Mutating a nanobody against an Ancylostoma DUF4440 protein

The target was a DUF4440 domain-containing protein from the hookworm Ancylostoma, possibly just one domain of it. The site combined a helical face with neighboring strands and loops, presenting hydrophobic side chains among lysines and glutamates.

Target sequence: MSSCEEAKSILKPIFDQYSKELEEQQFEKVGPYYEPDAVLVHIGKKGTYGREAIMKEFVEFDKLMGKSTTKVSNERYQMAGDYIILSADYGTTTEKMGTIKGKFTQVWRKTNNKYMILHDEFSF

Starting nanobody: QVQLQESGGGLVQAGGSLRLSCVASGRTSSSDAMVWFRQAPGKERKFVAAIYDYITIYAESVKGRFTISRDNAKNTVHLQMNSLKPEDTAVYYCHSLNTDTNEEYWGKGTQVTVSS

Residues are numbered sequentially along each chain, not by an antibody scheme. The structures and all effects on binding came from computational prediction, not measurement. Each variant was built on the best design so far, called the reference, and every mutation was in the nanobody.

The first variant put asparagine in place of Tyr52 and phenylalanine in place of Ile57, both in CDR2. The tyrosine had hydrogen-bonded to target Glu60 and leaned on Leu64, while the isoleucine lay against target Ile100 and Phe124. Predicted affinity fell sharply, and the complex could not be modelled reliably. Lost ring packing or crowding by the phenylalanine could each have been responsible.

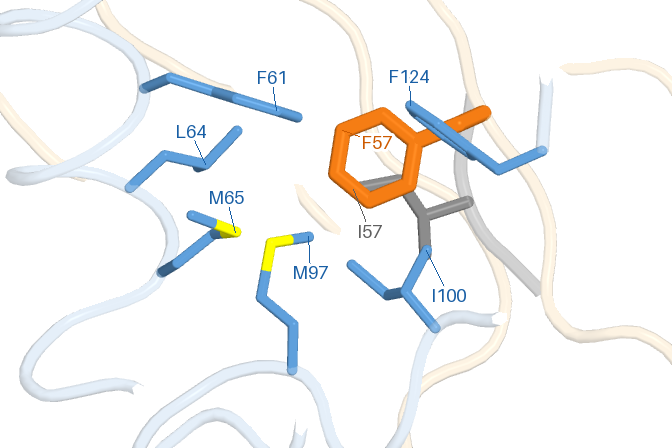
Phenylalanine in place of Ile57 near target Met97, Ile100 and Phe124, with the old side chain gray, the new one orange and target residues blue. In every panel, a dashed line is a polar contact in that particular model; the text goes by what most predictions agree on, which may be fewer bonds.

Next came lysine in place of Asp53 and glutamate in place of Thr56, also in CDR2. The aspartate had formed a salt bridge with target Lys46, and the threonine had only grazed target Phe124. The pair was predicted to boost binding and became the reference. Lys53 bridged to target Glu60, and Glu56 lay loosely by target Lys45. Elsewhere, the nanobody's Ile55 and Ile57 reached target Leu64, and its Asp100 paired with target Lys63, although its Thr99 lost hydrogen bonds. Better charge matching probably helped, but neither mutation was tested alone.

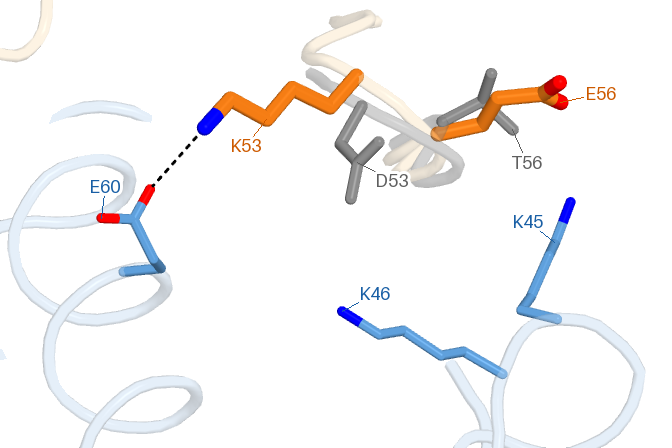
Lysine in place of Asp53 and glutamate in place of Thr56, with target Lys45, Lys46 and Glu60.

In CDR3, glycine was tried in place of Leu97 together with leucine in place of Asn102. Both old residues had met target Lys96, the leucine by packing and the asparagine by a hydrogen bond. This was predicted to be highly damaging, and no trustworthy arrangement emerged. Removing both holds on the lysine may have been too much, and glycine could also have loosened the loop.

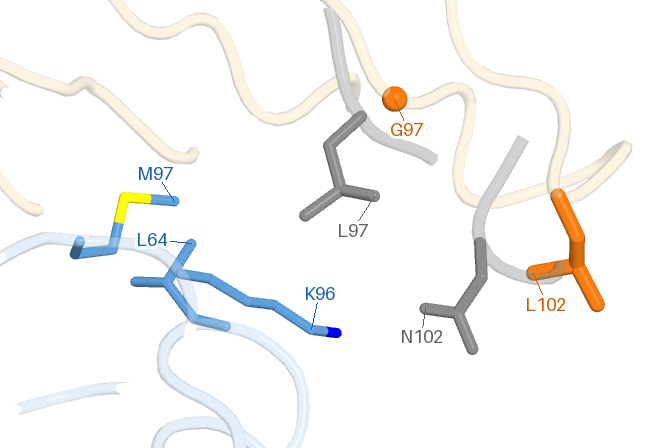
Glycine in place of Leu97 and leucine in place of Asn102, overlaid on the reference pose near target Lys96 and Met97.

A single mutation then put isoleucine in place of Leu97, the residue resting against target Lys96. Predicted affinity fell. Ile97 only brushed target Lys96 and Met97, and the nanobody's Ile55 and Ile57 came away from target Leu64. Branching closer to the backbone apparently suited this spot less well, despite equal size and similar hydrophobicity.

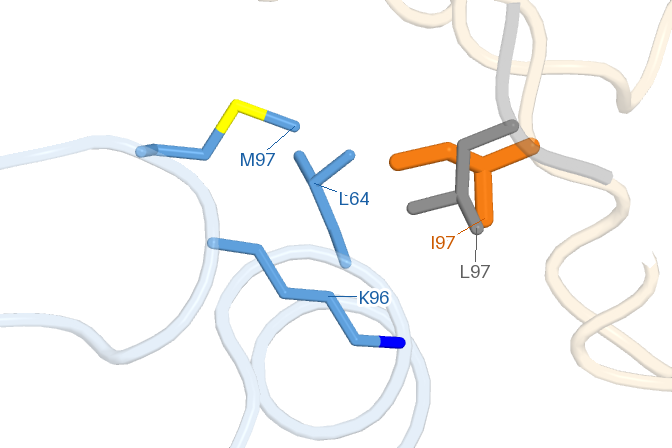
Isoleucine in place of Leu97, with target Leu64, Lys96 and Met97.

Threonine in place of Glu56 was combined with glycine in place of Asn102. The glutamate had lightly touched target Lys45 and Phe124, and the asparagine had hydrogen-bonded to target Lys96. The variant was expected to be a weaker binder. Thr56 just reached Phe124, Gly102 made no lasting contact, and packing against target Leu64 and Met97 thinned. Each mutation removed a partner for a target lysine, so either could have mattered.

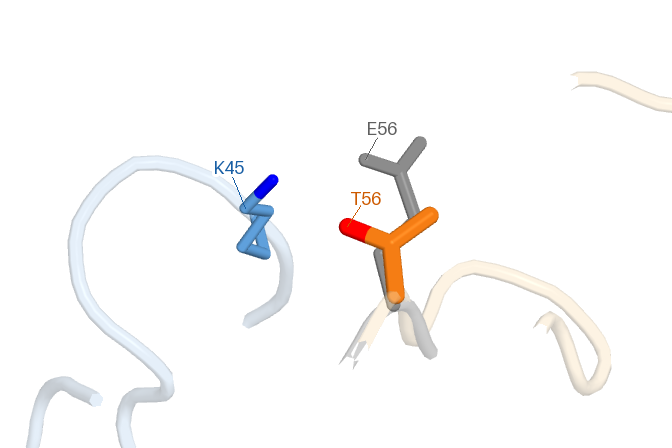
Threonine in place of Glu56, with target Lys45.

Another variant carried lysine in place of Ala50 and methionine in place of Asn102. The CDR2 alanine had sat against target Met97, while the asparagine supplied the hydrogen bond to target Lys96. These mutations were predicted to destabilize the complex severely, leaving its geometry uncertain. A long, charged side chain would plausibly fit badly against Met97, though the loss of the asparagine confounded that reading.

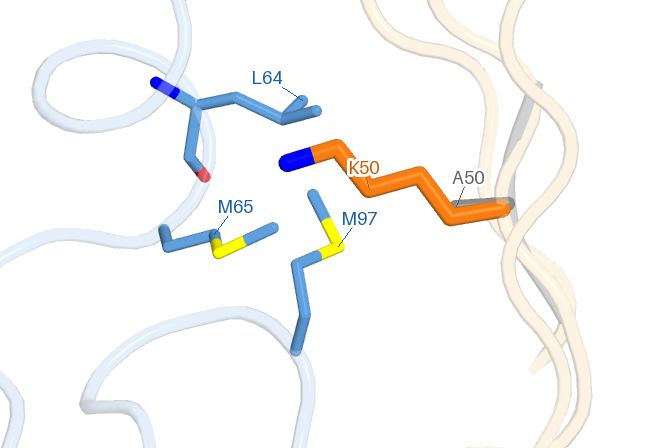
Lysine in place of Ala50, superimposed on the reference pose with target Leu64, Met65 and Met97.

Arginine in place of Tyr54 came with asparagine in place of Asp100. The CDR2 tyrosine had lain across target His42, Lys45 and Lys46 and hydrogen-bonded to target Glu57, and the CDR3 aspartate had bridged to target Lys63. Predicted affinity was essentially unchanged, so the reference stayed. Arg54 lay along Lys45 and made backbone hydrogen bonds with it, while Asn100 kept only faint contacts. These bonds, with some redistributed packing, may have offset the losses.

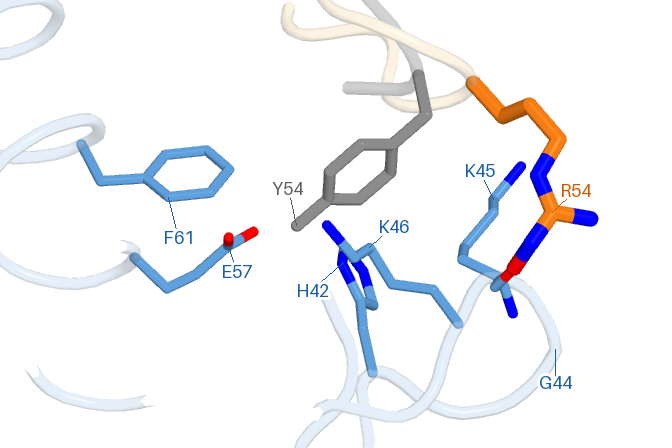
Arginine in place of Tyr54, with target His42, Lys45, Lys46 and Glu57.

Two conservative mutations followed, isoleucine in place of Val35 and arginine in place of Lys53. The CDR1 valine had touched target Met97, and the lysine had paired with target Glu60. Together they were predicted to diminish binding. Ile35 still met Met97, but Arg53 switched to target Glu57 and came close to the positive charge of target Lys46. That repulsion was a plausible cause, although the extra bulk of Ile35 could not be excluded.

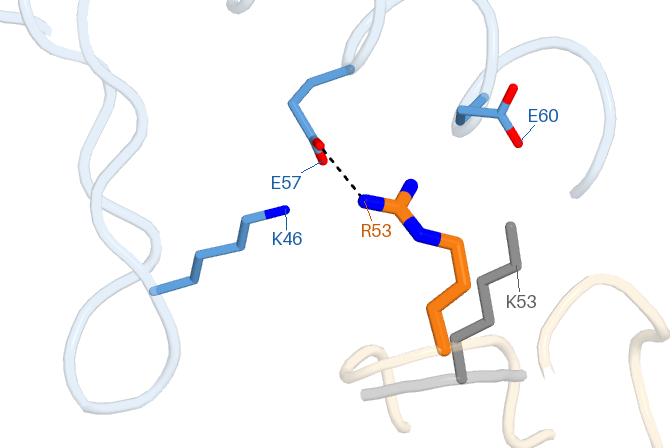
Arginine in place of Lys53, with target Lys46, Glu57 and Glu60.

Leucine was then put in place of Ala33, a CDR1 residue at the edge of contact with target Leu64 and Met97. Predicted affinity dropped steeply, and the nanobody could not be placed with any certainty. The alanine's light contact evidently did not mean spare room, and leucine probably crowded the interface.

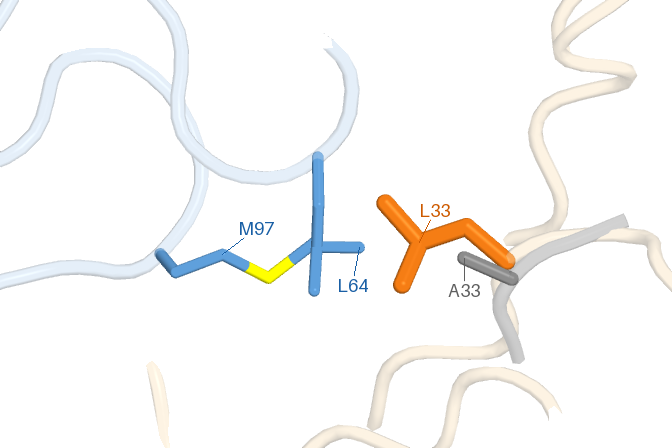
Leucine in place of Ala33, laid over the reference pose with target Leu64 and Met97.

Back in CDR2, histidine was tried in place of Tyr52, which had hydrogen-bonded to target Glu60 and rested on Leu64. The mutation was predicted to be advantageous and was carried forward into a new reference. His52 kept the Leu64 contact without the hydrogen bond, and the nanobody's Ile57 lost its own contact with Leu64. The contacts did not explain the gain, though a smaller ring may have fitted more easily.

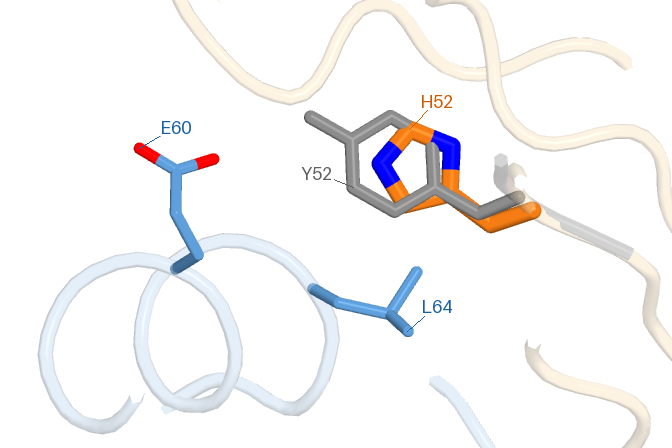
Histidine in place of Tyr52, with target Glu60 and Leu64.

Phenylalanine in place of Tyr54 removed the hydroxyl from a residue that had bonded to target Glu57 and covered His42, Lys45 and Lys46. This variant was expected to bind more weakly. Phe54 retained only Lys46, which now also lay close to the like charge of the nanobody's Lys53, and some packing against target Leu64, Met97 and Gly98 disappeared. The hydroxyl probably helped seat the ring on this polar patch.

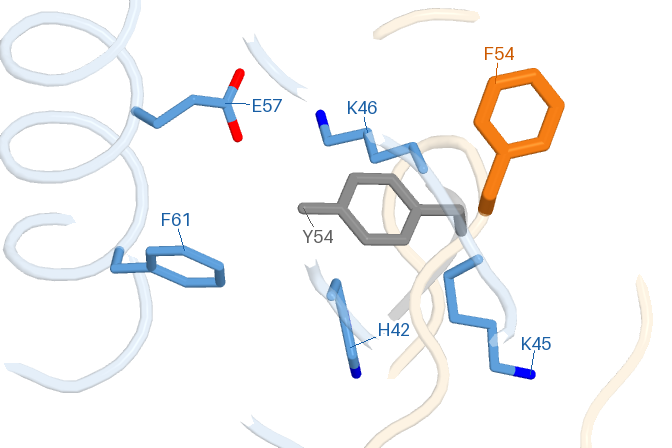
Phenylalanine in place of Tyr54, with target His42, Lys45, Lys46 and Glu57.

The next variant had phenylalanine in place of Ile55 and tryptophan in place of Thr99. The CDR2 isoleucine had nestled among target Phe61, Leu64 and Phe124, and the CDR3 threonine lay against target Lys63 and Leu64. The pair was predicted to diminish binding greatly, and no dependable model of the complex resulted. One or both aromatic side chains were probably too large.

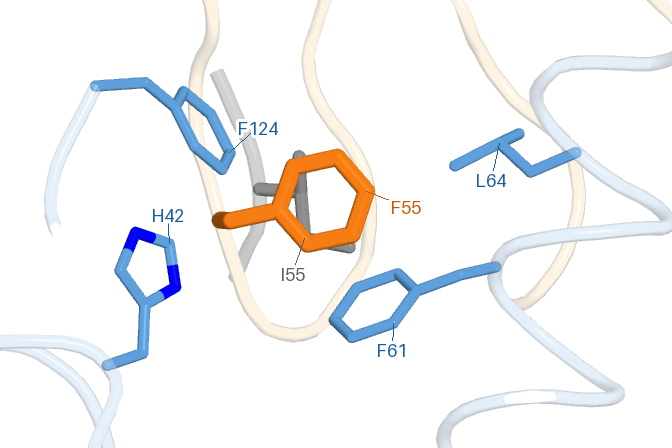
Phenylalanine in place of Ile55, with target His42, Phe61, Leu64 and Phe124.

At the same positions, leucine was put in place of Ile55 and serine in place of Thr99, both former neighbors of target Leu64. Here too predicted affinity fell a long way. Leu55 kept target Phe61 and Phe124, and Ser99 made a backbone hydrogen bond with target Lys63, but neither packed against Leu64. Contacts with target Met65, Met97 and Gly98 also thinned. The β-branched shape of one or both original residues may have been important.

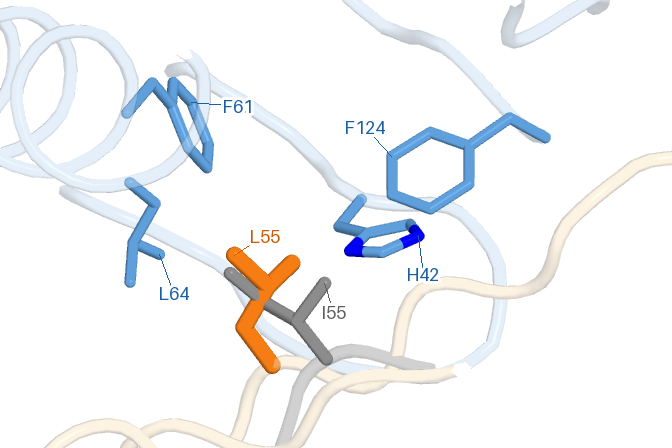
Leucine in place of Ile55, with target Phe61, Leu64 and Phe124.

Isoleucine in place of Thr99 was paired with aspartate in place of Glu104, both in CDR3. The threonine had rested against target Lys63 and Leu64, whereas the glutamate had no consistent partner. The variant was predicted to stabilize the complex and became the reference. Ile99 met the same residues, and Asp104 remained out of contact. A larger nonpolar surface on a still β-branched side chain was the likelier explanation, though an indirect effect of Asp104 remained possible.

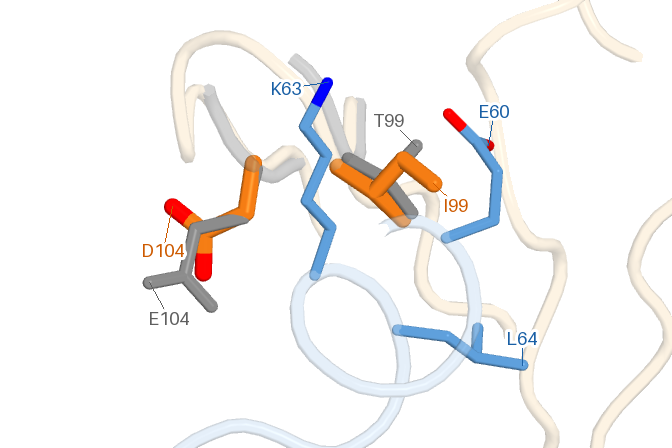
Isoleucine in place of Thr99 and aspartate in place of Glu104, with target Glu60, Lys63 and Leu64.

Serine in place of Tyr54 was then combined with asparagine in place of Ile99. The tyrosine had spanned target His42, Lys45, Lys46 and Glu57, and the isoleucine had covered target Lys63 and Leu64. The result was expected to be a much weaker binder. Ser54 scarcely reached Lys46, while Asn99 left Leu64 for target Glu60 and a backbone hydrogen bond with Lys63. New polar contacts apparently could not replace the packing lost at both positions.

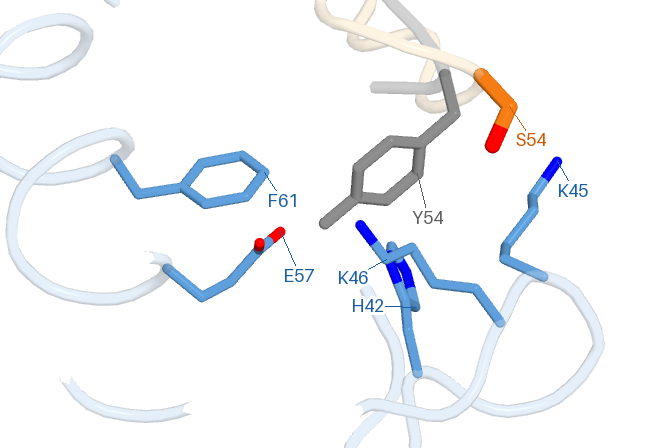
Serine in place of Tyr54, with target His42, Lys45, Lys46 and Glu57.

Asparagine in place of Asp100 was next tested alone. The aspartate had formed a salt bridge with target Lys63 but also sat near the like charge of target Glu60. The mutation was predicted to be tolerated, with no real gain, and was not kept. Asn100 hydrogen-bonded to Lys63, so giving up the attraction and the repulsion together may have roughly balanced out.

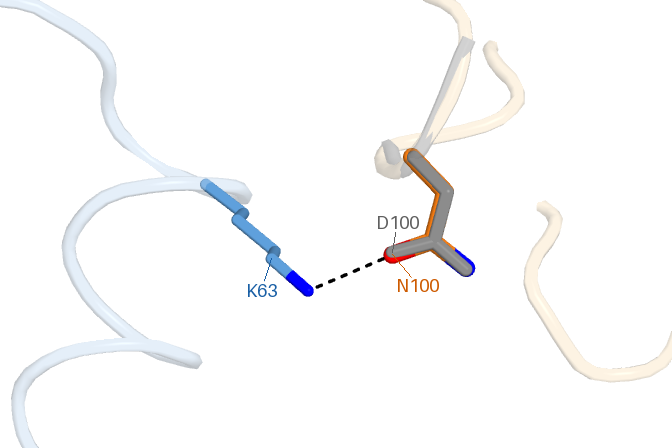
Asparagine in place of Asp100, with target Lys63.

Phenylalanine in place of Tyr54 returned, now with arginine in place of Leu97. The tyrosine still held its patch and its bond to target Glu57, while the leucine by then only skimmed target Lys96 and Met97. Predicted affinity plunged, and no convincing placement was found. The phenylalanine had already been unfavorable alone, and a positive charge beside Lys96 probably added to the cost.

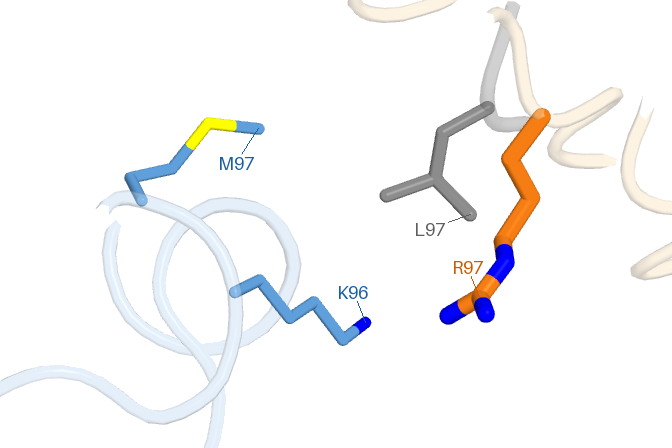
Arginine in place of Leu97, overlaid on the reference pose with target Lys96 and Met97.

Glutamine in place of Tyr54 was tried with proline in place of Ile99. The old residues had engaged the target's strand patch around Lys46 and its helical Lys63 and Leu64, respectively. This combination was predicted to be very damaging. Gln54 made only glancing contact with target Lys45 and Lys46, and Pro99 had just a backbone hydrogen bond with Lys63. Other nanobody residues moved onto Leu64, but seemingly could not compensate, and proline may also have distorted CDR3.

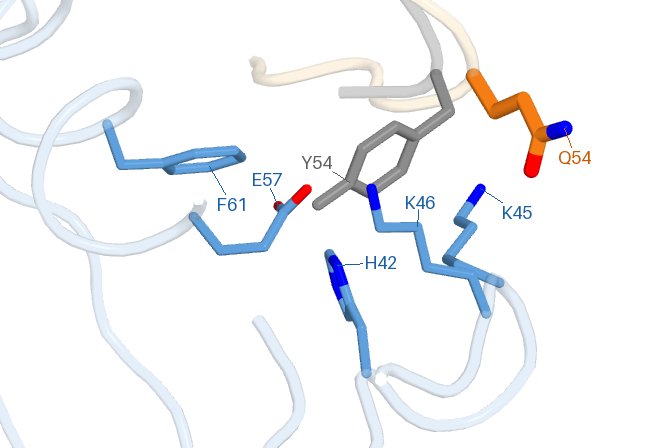
Glutamine in place of Tyr54, with target His42, Lys45, Lys46 and Glu57.

Asparagine was also put in place of Asp32, a CDR1 residue with no persistent target contact. Predicted affinity hardly moved, and the reference was retained. Asn32 likewise stayed clear of the target, which probably explained why its charge mattered so little.

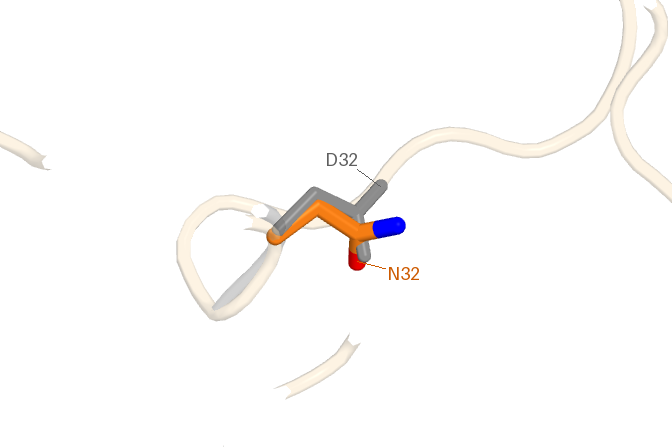
Asparagine in place of Asp32, with no target residue near enough to draw.

The best design therefore carried His52, Lys53, Glu56, Ile99 and Asp104. It was expected to be a far stronger binder than the starting nanobody, and its interface was modelled with confidence.

Final nanobody: QVQLQESGGGLVQAGGSLRLSCVASGRTSSSDAMVWFRQAPGKERKFVAAIHKYIEIYAESVKGRFTISRDNAKNTVHLQMNSLKPEDTAVYYCHSLNIDTNEDYWGKGTQVTVSS

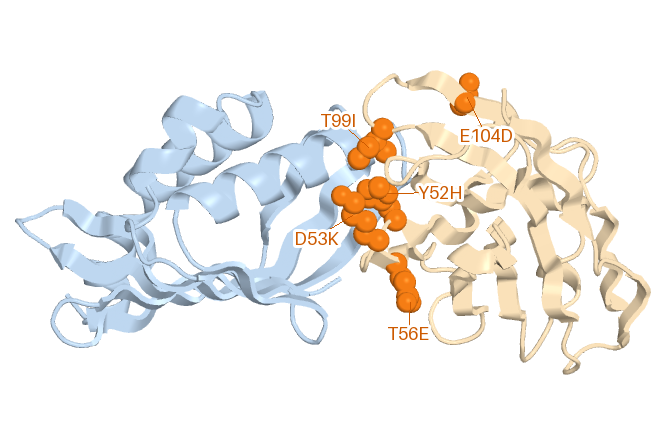
The final complex, with the target pale blue, the nanobody pale orange and side chains that differ from the start as orange spheres.

Overall, the predictions favored close-fitting, medium-sized nonpolar side chains over the target's hydrophobic center. The nanobody's Ile55 met target Phe61, Leu64 and Phe124, its Ile57 met target Met65, Met97, Ile100 and Phe124, and its His52 and Ile99 shared target Leu64. Nanobody Val35, Ala50 and framework Phe47 surrounded target Met97, with alanine preferred at nearby position 33 and leucine at 97.

Around that center, they favored well-placed polar partners: nanobody Lys53 for target Glu60, Glu56 for target Lys45 (a salt bridge in the final model), Asn102 for target Lys96, and aspartate or asparagine at 100 for target Lys63. Nanobody position 54 seemed to need a large side chain with a hydrogen-bonding tip, either tyrosine reaching target Glu57 or, with no predicted gain, arginine.

The predictions argued against extra bulk at nanobody position 33 and against removing the hydroxyl of Tyr54. Less certainly, since these came in pairs, they disfavored aromatics at 55, 57 and 99, small polar residues or proline at 99, positive charge at 50 or 97, arginine at 53, and replacement of Asn102.